User: The target is a cyclin N-terminal domain-containing protein from Strongyloidea.

Target sequence: MFAPAQVAKANLNETFAEKFPHIHLTYSKLRSIKRDIWQLAKECDVDEYTVAHSFVYFERVVVKGLISKHNRKLVAGVAFLVAVKLNDYKKPVIVKVLERAEEILRISRREMLSFELPLCSALQFDLFPPPHHVEPHLRKILFSVL

Starting binder: MITEKELEELVEKEPNSEELKKVVSKIMKDKAGIDLSDETVSRIIKSPGVVRAFLKLIKLWKNQ

The two are predicted to dock like this:
């Protein structure tokens, strides 16, 4: 018999897959990526709002069915890079984000930079979501419940 | 192909212009192979925040 945590994880993944059959990634893998992005942000001294902002981009791509196990880290990393740039962080932080993302997410800096415009295009350049779209993500980060 | 400096000058001197709209569309086609919809191009050029974001995204980063 599985441990209670493993049973709870399987139930969440089954519920997620039933609600979103067009998404080719488990709920637990989506959470794992968000934790990696939060770790990346902490290492680069990027604020919680910017992380929450990037989660809006990430989830919009996920809901559109454009995410897979093959591109999930690239999408999340570039969503974070775009959010960092749009929240007026300067070059030293952006360079650190690129460096730390290569190690934490195992994606290349070249891939990240070349995917920025495609990501923004997939979001239809709707890059400034309303506060009520950002707030749920921000709460999860602030209450350490990612 | 237009340079980053020429684009920055165009944004500053001729905001919301048809010339800027054409340049944004051409950059997306040339750099990313993407044909943006008229709605998307208009969203980019009409919002100062999005225009500044677009400029930041098309800048070339030096190796470090």
């Amino acid at each position: 018999m599985f441990a209670p945590a493993q049973v709870a994880k399987a139930n969440l993944n089954e519920t997620f897959a039933e609600k979103f059959p067009h998404i080719h990634l488990t709920y637990s893998k989506l959470r794992s990526i968000k934790r990696d992005i939060w770790q990346l942000a902490k290492e680069c001294d990027v604020d919680e709002y910017t992380v929450a902002h990037s989660f809006v981009y990430f989830e919009r791509v996920v809901v559109k069915g454009l995410i897979s196990k093959h591109n999930r880290k690239l999408v999340a990393g570039v969503a974070f890079l775009v959010a960092v740039k749009l929240n007026d962080y300067k070059k030293p932080v952006i360079v650190k984000v690129l460096e730390r993302a290569e190690e934490i997410l195992r994606i290349s800096r070249r891939e990240m930079l070349s995917f920025e415009l495609p990501l923004c295009s997939a979001l239809q350049f709707d890059l400034f979501p309303p506060p009520h779209h950002v707030e749920p993500h921000l709460r999860k980060i602030l209450f350490s419940v990612l | 192909m237009i340079t980053e400096k020429e684009l920055e000058e165009l944004v500053e001197k001729e905001p919301n212009s048809e010339e800027l709209k054409k340049v944004v569309s051409k950059i997306m086609k040339d750099k990313a192979g993407i044909d943006l919809s008229d709605e998307t191009v208009s969203r980019i050029i009409k919002s100062p925040g999005v225009v500044r974001a677009f400029l930041k995204l098309i800048k070339l980063w030096k190796n470090q």

Reply: The structures and outcomes that follow are computed predictions, plausible but untested by experiment.

User: The binder's Val50, in helix 4, touches the target's Phe125 and Phe128. What happens to binding when the binder carries Val50 to Met?

Reply: Predicted binding improves. Met50 keeps both phenylalanines and reaches the target's Leu127, while the binder's Leu57 shifts from the target's Glu116 and Leu117 to Leu86. A longer, flexible side chain probably fits this hydrophobic patch better. This mutant becomes the template, the best design so far, on which further edits are made.

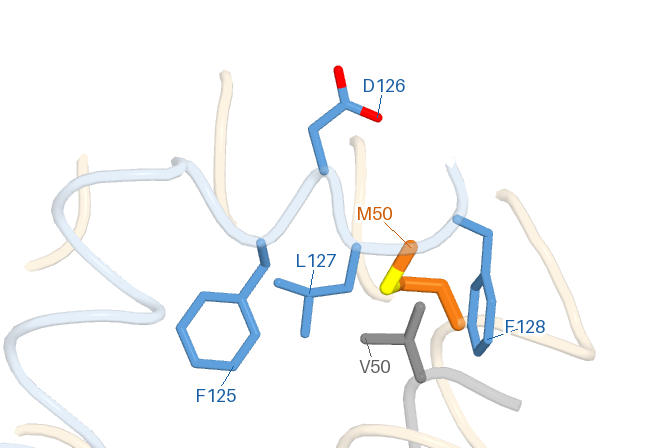
Val50 to Met, with the old side chain gray, the new one orange, and the target's Phe125, Asp126, Leu127 and Phe128 blue. In every panel, a dashed line is a polar contact in that particular model; the text counts only contacts that most of the models share.

User: Trp61, in helix 4, lies against the target's Glu116 and Leu117 and hydrogen-bonds to the backbone of Leu113. Rate Trp61 to Lys: helps, hurts, or neutral?

Reply: It is predicted to hurt badly. The mutant has no reliable placement on the target, so there are no new contacts to read. This template, which stays, may depend on the broad ring to anchor the end of the helix.

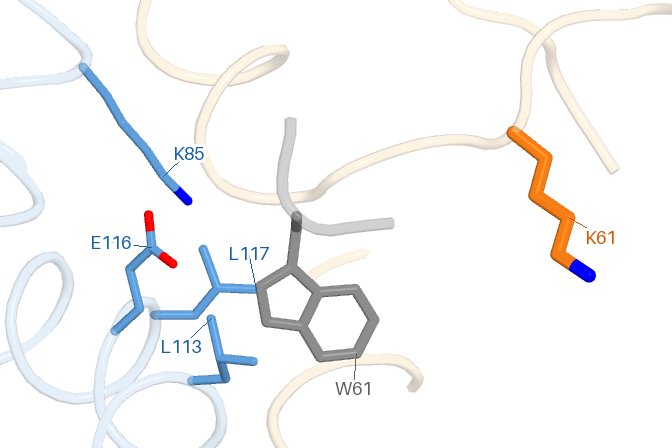
Trp61 to Lys, drawn on the template's pose with the target's Lys85, Leu113, Glu116 and Leu117.

User: Ile34, in a binder loop, touches the target's Pro118 and Ser121. After Ile34 to Val, how well does this binder bind?

Reply: Far less well, by prediction, and its position on the target becomes uncertain. Valine is one carbon smaller and may weaken a contact this template needs, though that hardly explains so large a drop. The edit is dropped.

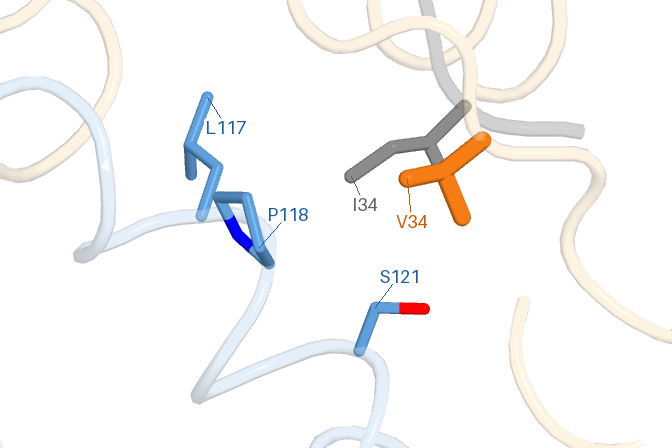
Ile34 to Val, with the target's Leu117, Pro118 and Ser121.

User: Phe54, in helix 4, rests against the target's Phe125. Is the Phe54 to Tyr mutant expected to keep, gain or lose binding?

Reply: It is likely to lose a great deal, with no convincing bound arrangement emerging. Tyrosine adds a hydroxyl that needs room and a hydrogen-bond partner, and this hydrophobic spot may offer neither. Phe54 stays.

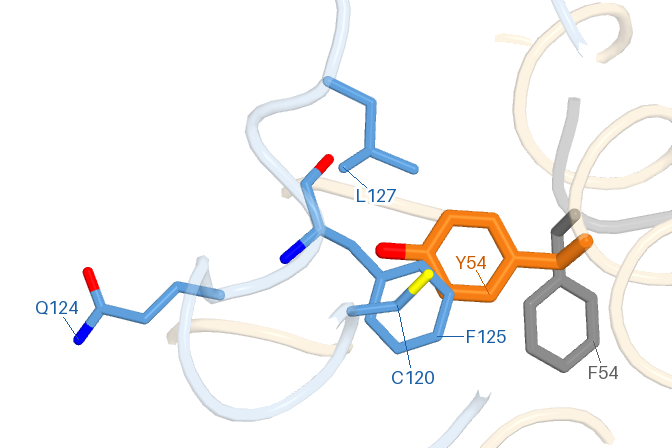
Phe54 to Tyr, drawn on the template's pose with the target's Cys120, Gln124, Phe125 and Leu127.

User: Met50 touches the target's Phe125, Leu127 and Phe128. Characterise the binding outcome of Met50 to Phe.

Reply: Impaired binding is predicted. Phe50 keeps only Phe125. The binder's Arg43 and Ser47 gain hydrogen bonds, but its Ile34 and Leu36 leave the target's Ser121. A rigid ring probably cannot follow the surface as a flexible chain does. The template keeps Met50.

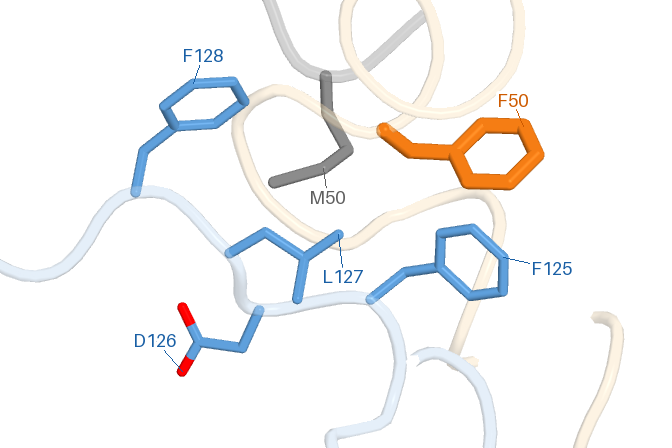
Met50 to Phe, with the target's Phe125, Asp126, Leu127 and Phe128.

User: Leu60, in helix 4, lies along the target's Lys85. Does the binder bind better with Leu60 to Ser?

Reply: No, the prediction is worse. Ser60 still touches Lys85 and hydrogen-bonds to it, but the binder's Met28 and Ala32 lose the target's Leu117, and Ile34 loses Pro118. An exposed hydrogen bond seems a poor trade for leucine's cover of the lysine's hydrocarbon stem. Leu60 stays.

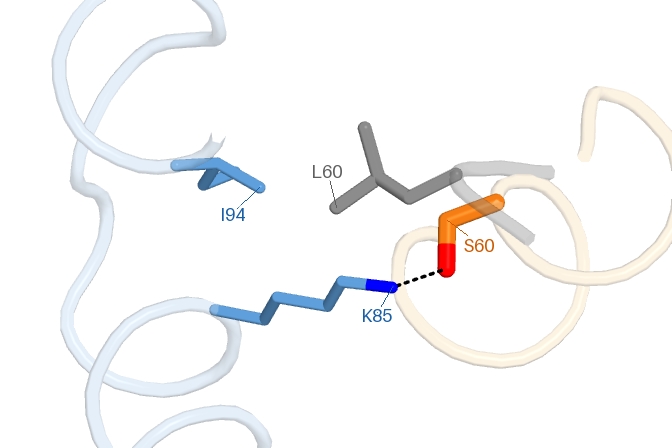
Leu60 to Ser, with the target's Lys85 and Ile94.

User: Met28, in helix 2, touches the target's Leu117 and Phe125. What happens to binding with Met28 to Ser?

Reply: Predicted binding deteriorates sharply, and the model cannot settle where the binder sits. Small, polar serine presumably leaves a gap between these hydrophobic target residues. The template is unchanged.

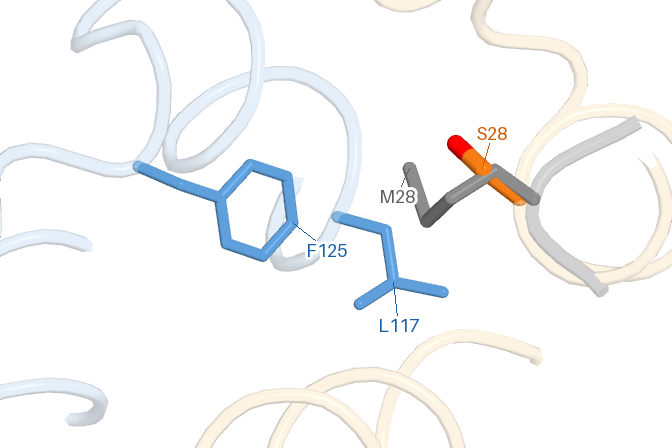
Met28 to Ser, drawn on the template's pose with the target's Leu117 and Phe125.

User: Val51, in helix 4, makes no lasting contact with the target. Rate Val51 to Leu: helps, hurts, or neutral?

Reply: It helps, in the prediction. Leu51 also stays clear of the target, but the binder's Met50 gains the target's Asp126, Arg52 gains Phe128, and Arg43 hydrogen-bonds to Gln124. The binder's Leu36 and Thr40 lose contacts. The effect looks indirect: leucine favors helices more than valine does and may adjust how helix 4 sits. This mutant is the new template.

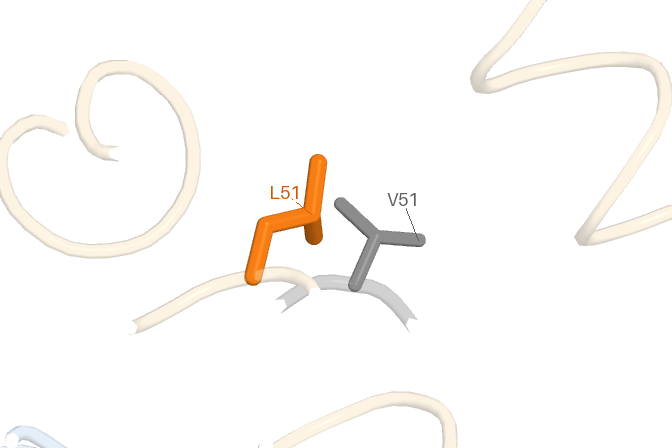
Val51 to Leu, with no target residue close enough to draw.

User: Lys31, in helix 2, grazes the target's Leu117, Ile34 touches Pro118, and Met50 touches Phe125 and Asp126. After Lys31 to Leu, Ile34 to Val and Met50 to Lys together, how well does this binder bind?

Reply: Probably better than before. Leu31 settles against Leu117, Val34 keeps Pro118, and the binder's Ala32 gains Pro118. Lys50 keeps Phe125 and Asp126. Leucine plausibly suits the hydrophobic Leu117, while lysine offers a flexible stem and a positive charge near an aspartate, though no salt bridge appears.

No single edit can take the credit. Val34 fared badly alone on an earlier template, so its effect evidently depends on its surroundings. All three edits enter the template.

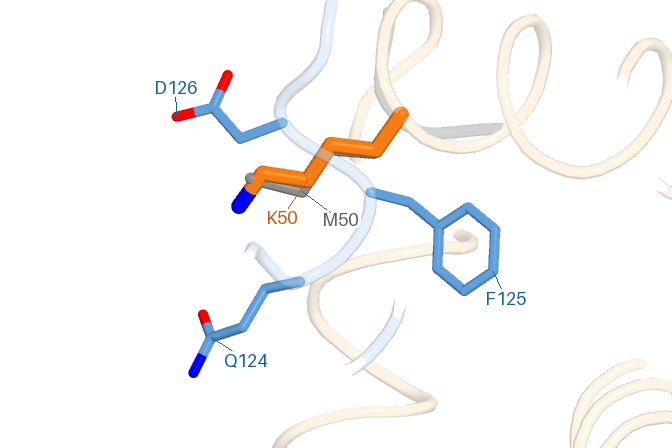
Met50 to Lys, with the target's Gln124, Phe125 and Asp126.

User: Trp61 now touches the target's Glu116 and Leu117. On this template, is Trp61 to Lys expected to keep, gain or lose binding?

Reply: It is likely to keep it. Lys61 touches Leu117, forms a salt bridge with Glu116 and hydrogen-bonds to the backbone of Leu113. The same edit was very damaging earlier, so perhaps the rest of the interface now holds well enough for these bonds to replace the ring. With no clear gain, Trp61 stays.

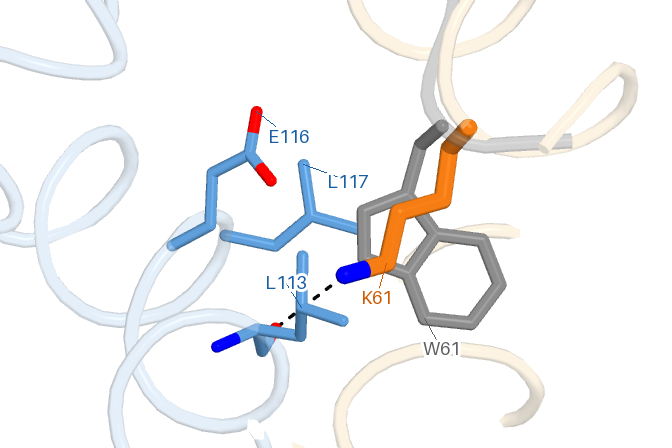
Trp61 to Lys, with the target's Leu113, Glu116 and Leu117.

User: Ala53, in helix 4, touches the target's Leu127 and Phe128. Characterise the binding outcome of Ala53 to Ile.

Reply: Severely impaired binding is predicted, with no dependable picture of the complex. Alanine probably lets the helix lie close to the target, where a bulky, branched side chain has no room. Ala53 is retained.

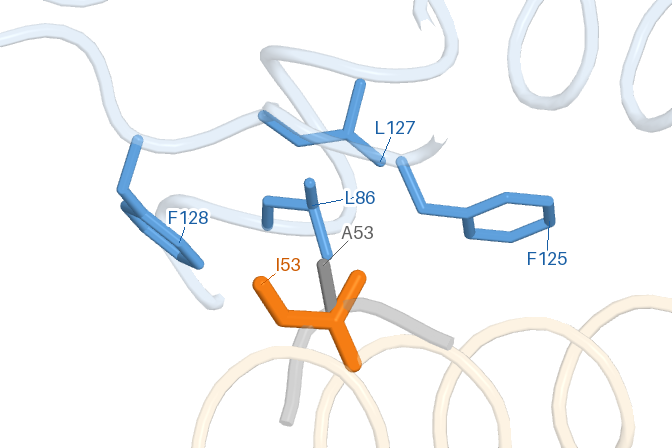
Ala53 to Ile, with the target's Leu86, Phe125, Leu127 and Phe128.

User: Along helix 4, Lys50 touches the target's Phe125 and Asp126, Arg52 touches Phe128, and Leu60 touches Lys85. Does the binder bind better with Lys50 to Tyr, Arg52 to Tyr and Leu60 to Gln together?

Reply: No, it is predicted to be far worse. Tyr50 hydrogen-bonds to Asp126 but loses Phe125, Tyr52 leaves Phe128 and only brushes the target's Asp88, and Gln60 stays on Lys85. The binder's Leu31, Ala32 and Ala53 also lose hydrophobic contacts, which gains around the target's Ser121 and Gln124 apparently cannot offset. The blame cannot be divided, although a ring at 50 and a polar residue at 60 each fared poorly before. None is kept.

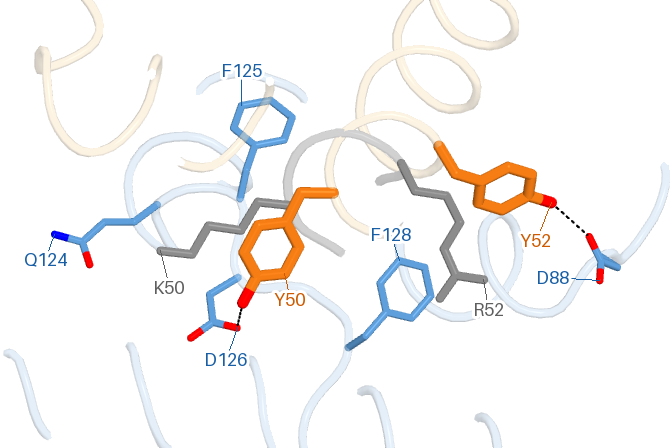
Lys50 to Tyr and Arg52 to Tyr, with the target's Asp88, Gln124, Phe125, Asp126 and Phe128.

User: Arg52 lies against the target's Phe128. What happens to binding with Arg52 to Lys?

Reply: Binding probably stays level. Lys52 keeps Phe128, suggesting that either long, positive side chain can lie against the ring. The template keeps Arg52.

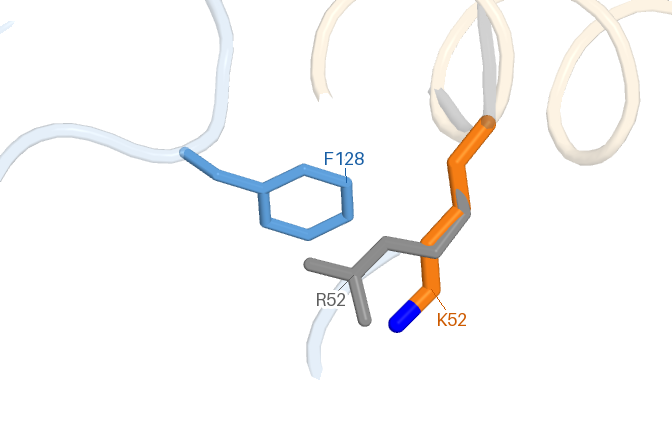
Arg52 to Lys, with the target's Phe128.

User: Thr3, in a loop at the binder's start, has no stable target contact. Rate Thr3 to Ser: helps, hurts, or neutral?

Reply: Neutral, by prediction. Ser3 is a similar residue and likewise stays off the target. The edit is not carried forward.

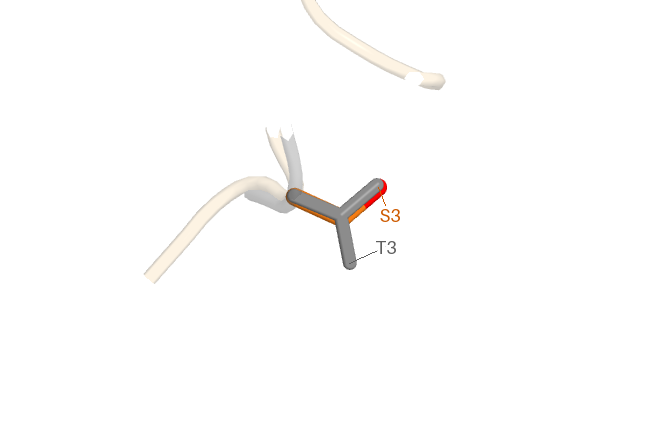
Thr3 to Ser, with no target residue close enough to draw.

User: Ser37, in a loop, has no regular target contact, Arg52 touches the target's Phe128, and Trp61 touches Glu116 and Leu117. After Ser37 to Thr, Arg52 to Lys and Trp61 to Lys, how well does this binder bind?

Reply: Probably about as well as before. Thr37 stays off the target, Lys52 keeps Phe128, and Lys61 again touches Leu117 and bonds to Glu116 and the Leu113 backbone. This agrees with each lysine's neutral result on this template, which remains in place.

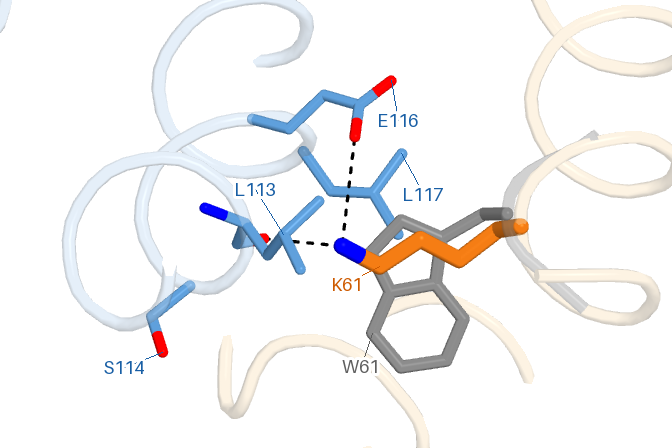
Trp61 to Lys, with the target's Leu113, Ser114, Glu116 and Leu117.

User: Val23, in helix 2, makes no lasting target contact. Is Val23 to Ala expected to keep, gain or lose binding?

Reply: It is likely to keep it. Ala23 is also off the interface, and the helix presumably tolerates the smaller residue. Val23 stays.

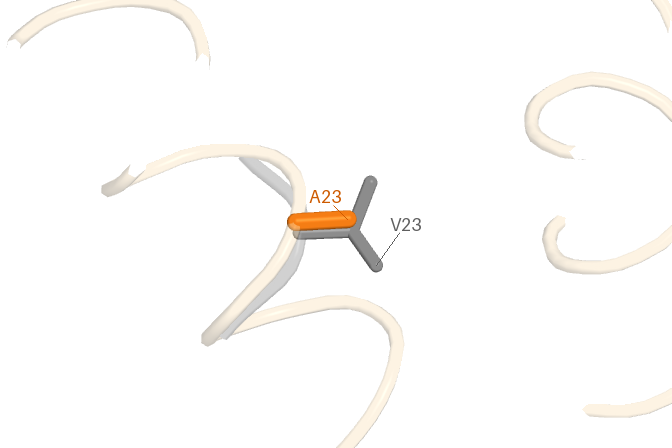
Val23 to Ala, with no target residue close enough to draw.

User: Val23 and helix 3's Ile45 have no stable target contact, while Trp61 touches the target's Glu116 and Leu117. Characterise the binding outcome of Val23 to Ala, Ile45 to Val and Trp61 to Lys.

Reply: Essentially unchanged binding is predicted. Ala23 and Val45 stay off the target, and Lys61 repeats its contacts with Leu113, Glu116 and Leu117, which probably make up for the ring. The template stands.

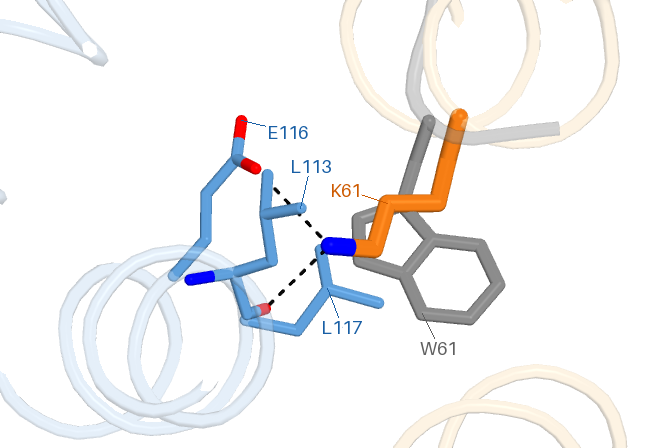
Trp61 to Lys, with the target's Leu113, Glu116 and Leu117.

User: Ser47, in a binder loop, has no persistent target contact. Does the binder bind better with Ser47 to Asn?

Reply: No, the prediction is about the same. Asn47 makes no lasting contact either, and the loop seems to accept both small polar residues. Ser47 stays.

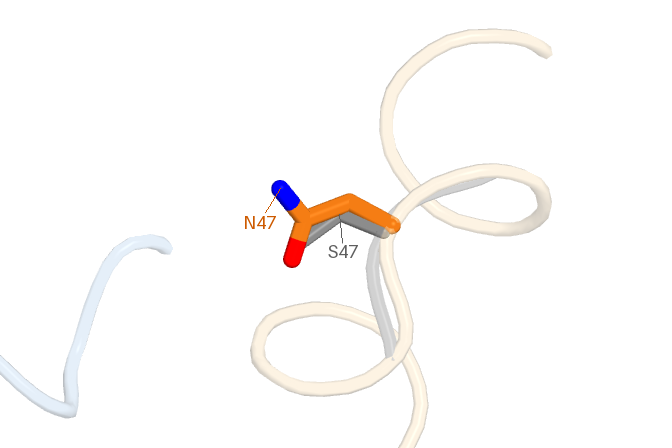
Ser47 to Asn, with no target residue close enough to draw.

User: Which design is best overall, and what does this target want from a binder?

Reply: The best carries Lys31 to Leu, Ile34 to Val, Val50 to Lys and Val51 to Leu. It is predicted to bind far better than the starting binder, with a confidently modelled interface.

Final binder: MITEKELEELVEKEPNSEELKKVVSKIMKDLAGVDLSDETVSRIIKSPGKLRAFLKLIKLWKNQ

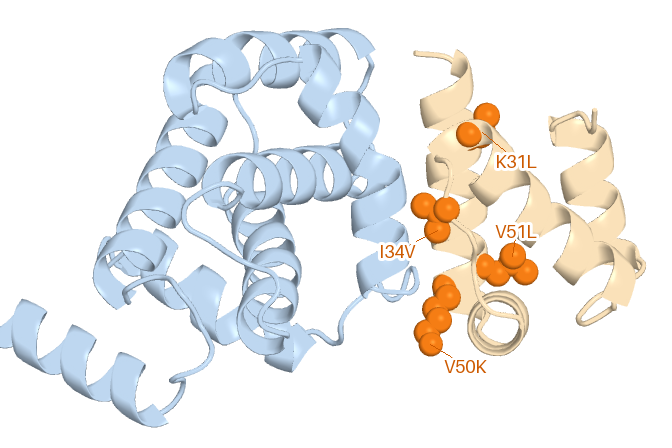
The final complex, with the target pale blue, the binder pale orange, and side chains that differ from the start as orange spheres.

The predictions favor hydrophobic cover of the target's Leu117, Pro118 and Phe125. The binder's Met28 spans Leu117 and Phe125, with Leu31, Ala32 and Ile58 also on Leu117, Ala32 and Val34 on Pro118, and Ile44, Phe54 and Leu57 on Phe125. Leu57 also reaches the target's Val82, Lys85, Leu86 and Cys120, though no edit tests it.

Around the target's Phe125 to Phe128, they favor a flexible methionine or lysine at binder position 50, arginine or lysine at 52, and a small alanine at 53, supported by leucine at 51. At the edge, the binder's Leu60 covers the target's Lys85, and Lys56 forms a salt bridge with Asp88.

They disfavor serine at 28 or 60, a ring at 50, isoleucine at 53 and tyrosine at 54, and an added hydrogen bond does not appear to repay lost hydrophobic contact. Valine at 34 and lysine at 61 are tolerated only in the later designs, so the predictions favor judging those edits together with the rest of the interface.